The site on the stress response translation initiation inhibitor YciH, from a Planctomycetota bacterium, posed an awkward chemical problem. It offered little hydrophobic surface, consisting largely of flexible, positively charged lysines and arginines around a glycine-rich stretch of backbone.

Target sequence: MGIVWDSESGQACPLCRRPVKSCRCVRTPVQPDTDGIVRLRIEKGGRKGKTVTVVTGLPVDGLRDLVKALKKRCGTGGSVKDTQVEFQGDHRDVIRAELVQRGLIVRG

Starting 68-residue minibinder: PPPFDPGDMELFNDVADEVFADMGVKPVTDDLENRLEKTFYREMPEPENLEEYKRLMRKALRKVLGLD

Backbone model:
């Protein structure tokens, strides 16, 4: 073989099309494969009983940009944790409004 | 190692405690911390690394306290 390069060297991730060794897709999906409904709930997980708004069922596509927009709209921290997204404080009304505006079905 | 996450709540708590201590501020209630958080996430650019994160949080706290 005189040619040592090709357009797809080795294994490529079927989701992001990057080489597997540089792929950062999580093996466990962020969103579940459920009924397509985004769900909101409140958990107490912070210092001094501070609340956390937990969001499940969000689509994977564009999730990073969505979380960024939600952090700014809420004026709080927020990040993806395994299979859910968490925001500091109780922001269910603000989060619901933003998600509905984006065409998502929201419960909670 | 996890990527830098400017939205991480533990990072916020750790850096806010550091910045409060450095500036000699003790938040007796949650009000100061809440105003800092809102100012930091709404009014500051999103930091690209920990060094910028700390700098921007100090800037946000000064703004909340009326020092800048």
């Amino acid at each position: 073989m005189g040619i040592v390069w090709d357009s797809e060297s080795g294994q490529a991730c079927p989701l992001c099309r990057r080489p597997v060794k540089s792929c950062r897709c999580v093996r466990t999906p962020v969103q579940p494969d459920t009924d397509g409904i985004v769900r909101l709930r409140i958990e107490k997980g912070g210092r001094k009983g501070k609340t956390v708004t937990v969001v499940t069922g969000l689509p994977v596509d564009g999730l990073r940009d969505l979380v960024k927009a939600l952090k700014k709209r809420c004026g709080t921290g927020g990040s993806v944790k395994d299979t859910q997204v968490e925001f500091q404080g109780d922001h269910r009304d603000v989060i619901r409004a933003e998600l509905v505006q984006r065409g998502l079905i929201v419960r909670g | 190692p996890p990527p830098f996450d400017p939205g991480d709540m533990e990072l916020f708590n750790d850096v806010a405690d550091e910045v409060f201590a450095d500036m000699g501020v003790k938040p007796v209630t949650d009000d100061l911390e809440n105003r800092l958080e809102k100012t930091f996430y709404r009014e500051m650019p999103e930091p690209e690394n920990l060094e910028e994160y700390k700098r921007l949080m100090r800037k946000a706290l000064r703004k909340v306290l009326g020092l800048d």

All structures and changes in binding were computed, and none was checked by experiment. Each round mutated the working design, meaning the best binder so far, and was judged against it.

In round 1, following E46Q, the target was predicted to be bound far more weakly. The binder's loop residue Glu46 had formed salt bridges with target Lys68 and Lys71, whereas the glutamine variant could not be placed reliably. Glutamine has nearly the same shape, so the missing charge was the likely cause.

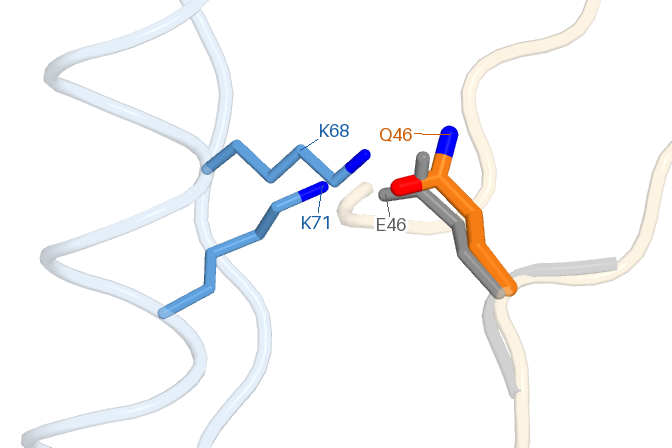
E46Q laid onto the earlier pose near target Lys68 and Lys71, with the old side chain gray, the new one orange and target residues blue. Only one of the repeated predictions is pictured each time, with dashes for its possible hydrogen bonds; the description keeps to bonds found in a majority of the models.

With R42Y in round 2, predicted affinity fell sharply. Arg42, in the binder's second helix, had hydrogen-bonded to the backbone of target Arg73 and rested against Gly75. No dependable complex emerged with tyrosine, whose rigid ring probably could not reproduce that approach to the backbone.

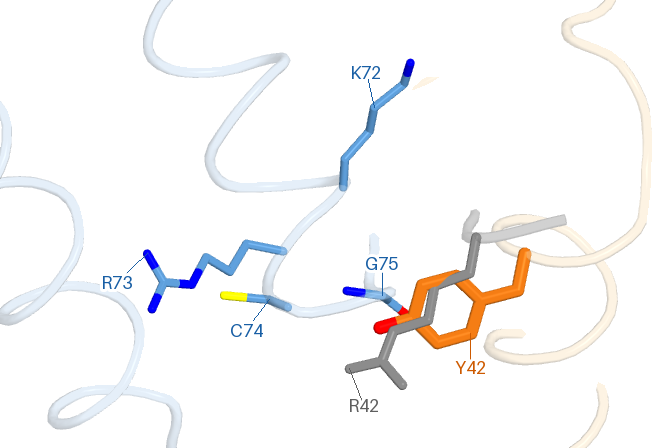
R42Y beside target Lys72, Arg73, Cys74 and Gly75.

Carrying D30L in round 3, the binder was expected to attach less firmly. Asp30, in its second helix, had only grazed target Lys50, yet the leucine variant had no clear binding mode. So slight a contact explained little, although losing an acid near a basic surface may have mattered.

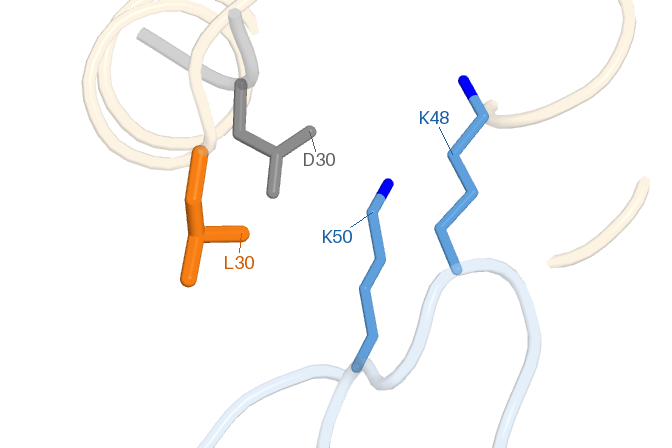
D30L with target Lys48 and Lys50.

In round 4, computed affinity following P1G increased, and this variant replaced the starting sequence as the working design. Neither residue at the binder's N-terminus touched the target steadily. Elsewhere, binder Gly7 gained a backbone hydrogen bond to target Ser79, while salt bridges from binder Glu33 to target Lys50 and binder Glu46 to target Lys68 disappeared. These shifts did not clearly explain the gain.

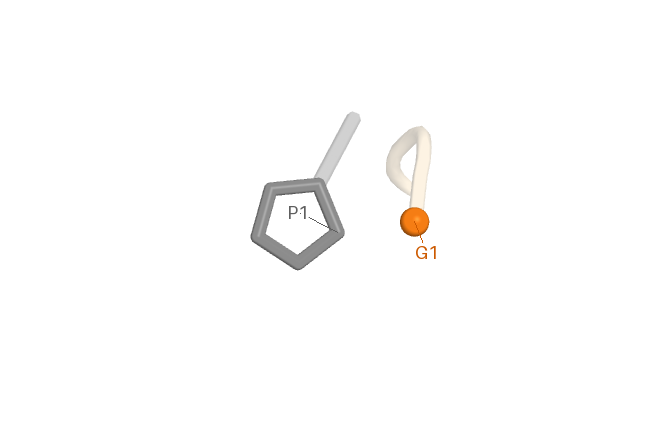
P1G, with no target residue near enough to be drawn.

Round 5 combined G7W, Y41E and R42D, and modelled binding suffered severely. The backbone of binder Gly7, in a loop, had bonded to target Gly78 and Ser79, while binder Tyr41 had covered target Gly75 to Gly77, next to the binder's Arg42. The variant found no convincing position, and the loss could not be assigned to any one mutation.

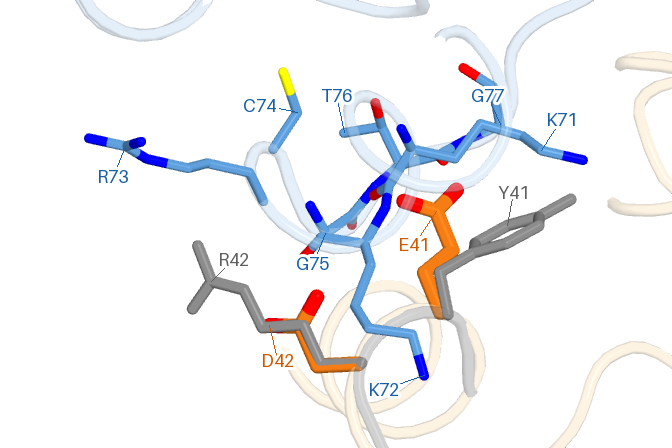
Y41E and R42D laid onto the earlier pose, with target Lys71 through Gly77.

Once Y41F was introduced in round 6, the binder was predicted to hold the target more loosely. Phenylalanine lay against target Gly75, Thr76 and Gly77 just as tyrosine had. Binder Asp5 and Gly7, however, lost their hydrogen bonds to target Ser79, which may have outweighed new salt bridges to target Arg47 and Lys50.

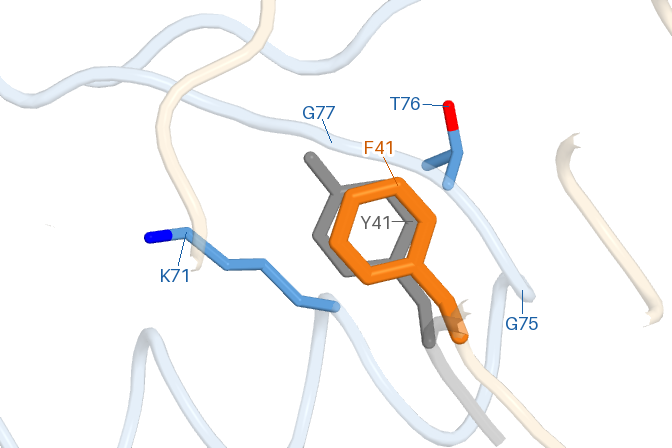
Y41F with target Lys71, Gly75, Thr76 and Gly77.

Following M9Y in round 7, the target was expected to be bound less well than by the working design. Met9, in the binder's first helix, had nestled against target Glu86, Phe87 and Gln88. Tyrosine kept Gln88, reached target Val52 and hydrogen-bonded to Glu86, but left Phe87. Although polar contacts also appeared elsewhere, flexible methionine perhaps fitted this surface better.

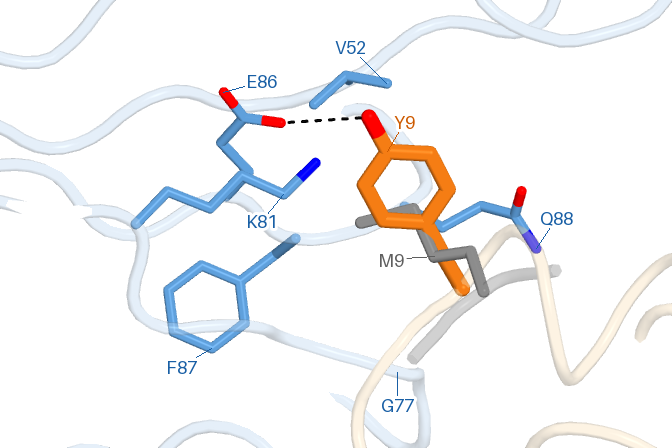
M9Y among target Val52, Glu86, Phe87 and Gln88.

With R42H in round 8, computed affinity dropped steeply. The binder's arginine had reached the backbone of target Arg73, but histidine yielded no trustworthy complex. Being shorter and mostly neutral, it was probably a poor substitute for the guanidinium group.

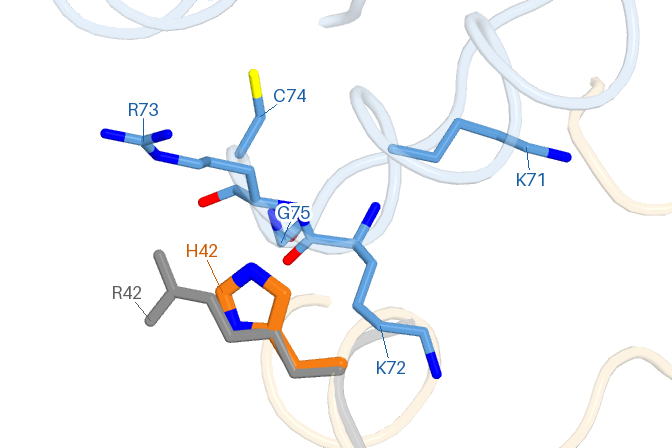
R42H laid onto the earlier pose, with target Lys71 through Gly75.

Carrying Y41E alone in round 9, the binder was predicted to attach far less firmly, and its placement became uncertain. Its aromatic ring had lain across target Gly75 to Gly77. Glycines leave the peptide backbone exposed, and a flat ring apparently suited this patch better than a carboxylate, despite the surrounding positive charge.

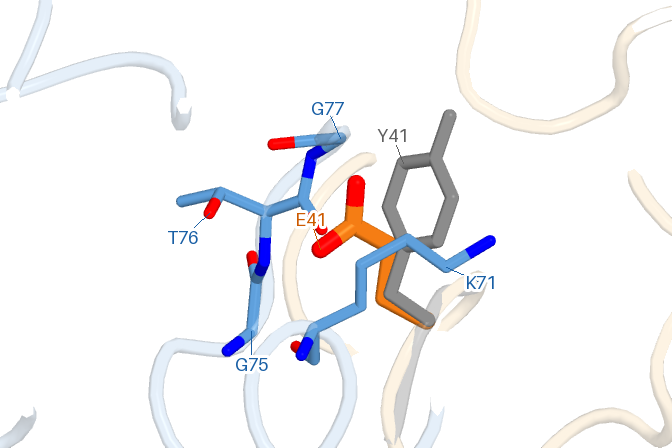
Y41E laid onto the earlier pose, with target Lys71 and Gly75 to Gly77.

In round 10, modelled affinity following E37D decreased greatly. Glu37, in the binder's second helix, had leaned on target Thr76, and the aspartate variant gave no reliable arrangement. Since the charge was preserved, the shorter reach seemed responsible.

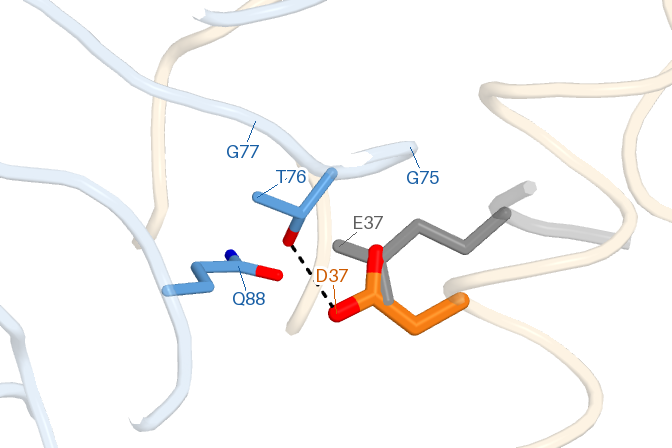
E37D near target Gly75, Thr76, Gly77 and Gln88.

As for M9S in round 11, predicted binding suffered heavily. Binder Met9 had covered target Glu86 to Gln88, and no credible bound position was found with serine. Together with the tyrosine result, this suggested a need for pliable, nonpolar bulk.

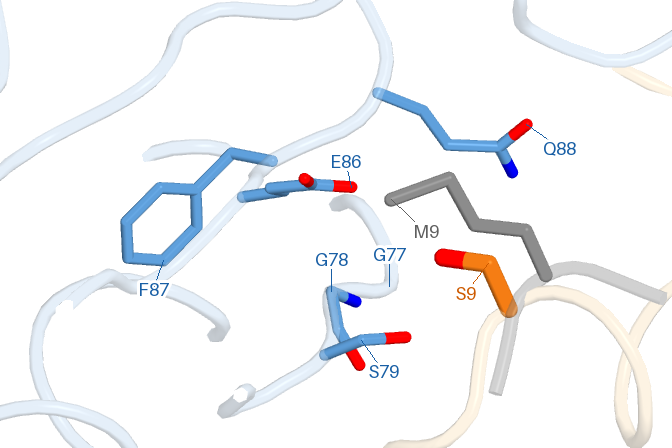
M9S with target Gly77 to Ser79 and Glu86 to Gln88.

Once D5L, K38Y and Y41A were made in round 12, the binder was expected to bind far more loosely. Its loop residue Asp5 had hydrogen-bonded to target Ser79, its second-helix Lys38 had brushed target Gly75, and its Tyr41 had covered the glycine-rich loop. The complex could no longer be modelled with confidence. Removing the ring was a plausible cause, but was not tested apart from the other two mutations here.

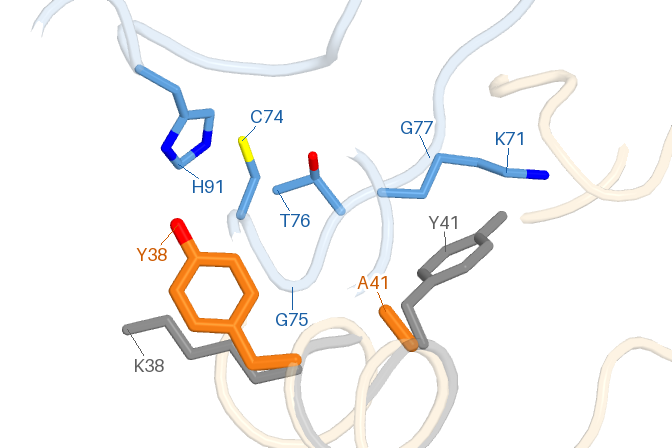
Y41A and K38Y laid onto the earlier pose, with target Lys71, Cys74 to Gly77 and His91.

Following N13Y in round 13, the target was predicted to be bound far better, and the mutation joined P1G in the working design. Asn13, in the binder's first helix, had scarcely reached target Arg47. Tyrosine pressed against target Arg47 and Gln88 and hydrogen-bonded to Lys50 and Gln88, so it probably filled a gap with both ring surface and a polar tip. Binder Asp14 and Glu33 also gained salt bridges to target Arg47 and Lys48, respectively.

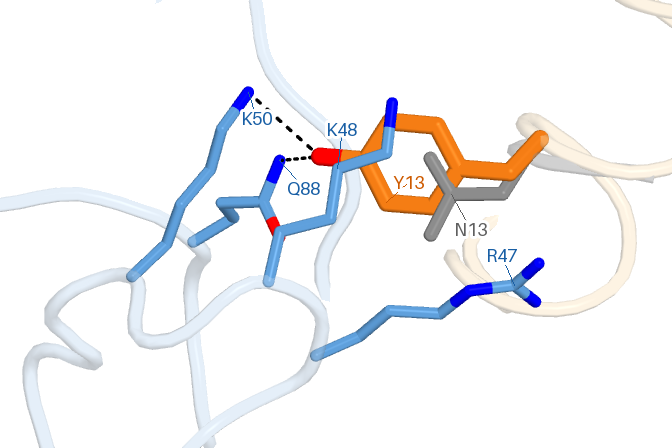
N13Y among target Arg47, Lys48, Lys50 and Gln88.

With R42K in round 14, expected affinity fell by a wide margin. Binder Arg42 had hydrogen-bonded to the backbone of target Arg73 and Cys74, whereas lysine bonded to that of Lys72 and Arg73 and still met Gly75. Positive charge thus seemed insufficient, and arginine's broad, planar set of donors may have matched this helix end better.

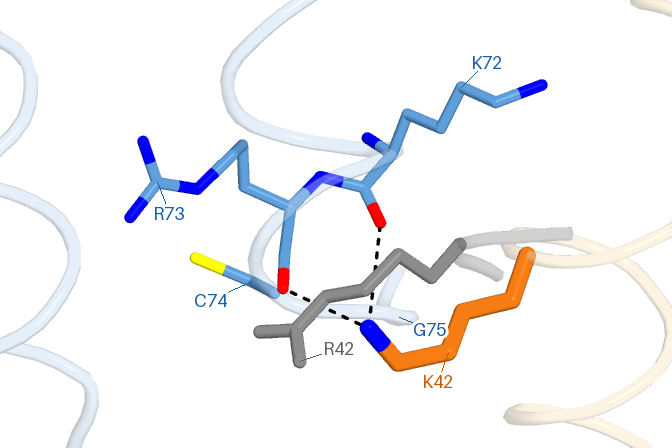
R42K beside target Lys72 through Gly75.

Carrying E10D, E37L and Y41F in round 15, the binder was predicted to attach more firmly, and all three entered the working design. Binder Asp10, in the first helix, preserved the salt bridge to target Arg47, and binder Phe41 still covered the glycine-rich loop. Binder Leu37 gave up hydrogen bonds to target Thr76 and Gln88 but stayed against Thr76, suggesting that packing mattered more there than charge. Elsewhere, binder Arg42 gained a backbone hydrogen bond to target Lys72, while hydrogen bonds to target Lys50 were lost. No single mutation could be credited, and Y41F alone had been unfavorable in an earlier background.

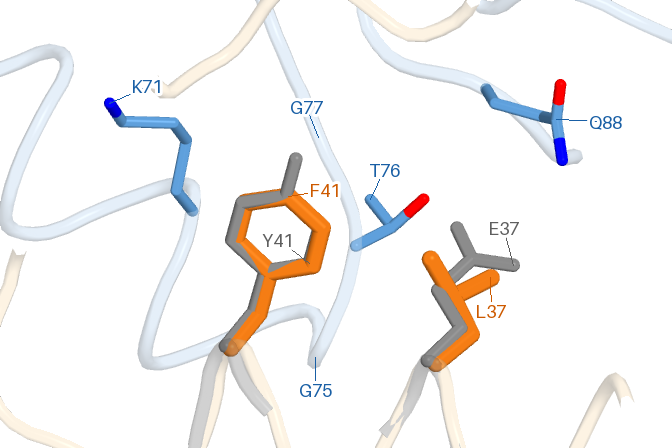
Y41F and E37L with target Lys71, Gly75 to Gly77 and Gln88.

In round 16, computed affinity following D8K, D14E and R42Q decreased sharply. The binder's loop residue Asp8 had skimmed target Ser79, its Asp14 had paired with target Arg47, and its Arg42 had engaged target Lys72 and Gly75. The variant lacked a well-defined binding mode. Earlier rounds made the lost arginine a suspect, though the other mutations may have contributed.

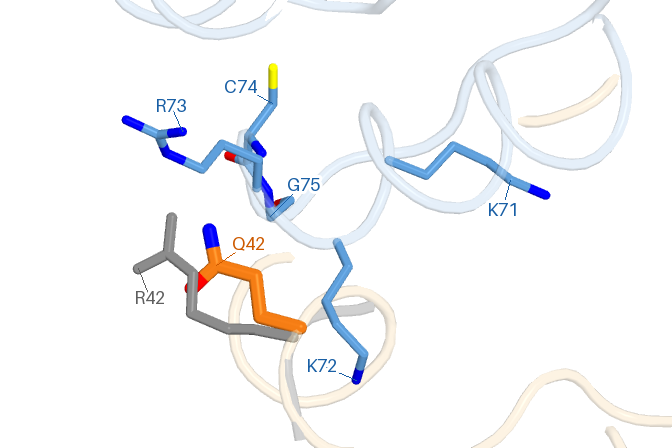
R42Q laid onto the earlier pose, with target Lys71 through Gly75.

As for D8A in round 17, modelled binding suffered greatly. Alanine, like aspartate, made only glancing contact with target Ser79. Binder Tyr13 stopped packing against target Gln88, while binder Glu46 regained its salt bridge to target Lys68. These contacts did not account for so large a loss, which might have reflected weaker long-range attraction or an altered loop shape.

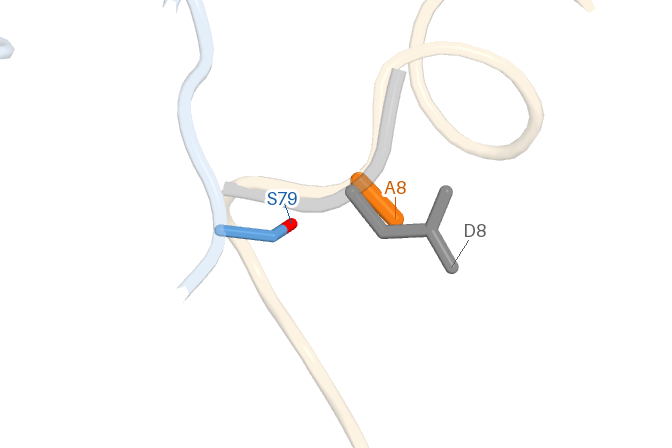
D8A beside target Ser79.

The best design overall was that of round 15, which carried P1G, E10D, N13Y, E37L and Y41F. It had a confidently modelled interface and was predicted to bind far better than the starting binder.

Final sequence: GPPFDPGDMDLFYDVADEVFADMGVKPVTDDLENRLLKTFFREMPEPENLEEYKRLMRKALRKVLGLD

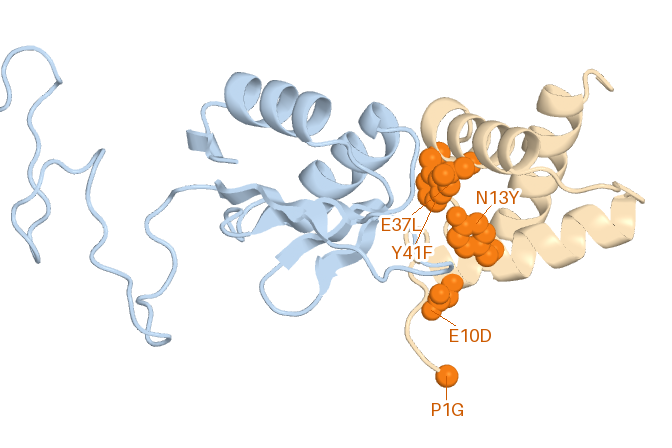
The whole final complex, with the target pale blue, the binder pale orange and side chains that differ from the start as orange spheres.

Taken together, the predictions favored a binder that fitted the target's exposed backbone closely. On the binder, this meant arginine at position 42 for the helix end around target Lys72, an aromatic ring at 41 over target Gly75 to Gly77, and leucine or glutamate at 37 against target Thr76. Binder Gly7 and Asp5 supplied hydrogen bonds to the adjoining target strand. In the binder's first helix, the predictions favored flexible methionine at 9 and tyrosine at 13, spanning target Arg47 and Gln88.

Around this center, acids at binder positions 10, 14, 33 and 46 met target Arg47, Lys48 and Lys71. The predictions argued against replacing binder Arg42, even with lysine, and against removing the ring at 41, placing aspartate at 37, or putting serine or tyrosine at 9. They also disfavored neutral replacements for binder Glu46, Asp8 and Asp30, even though the latter two hardly contacted the target.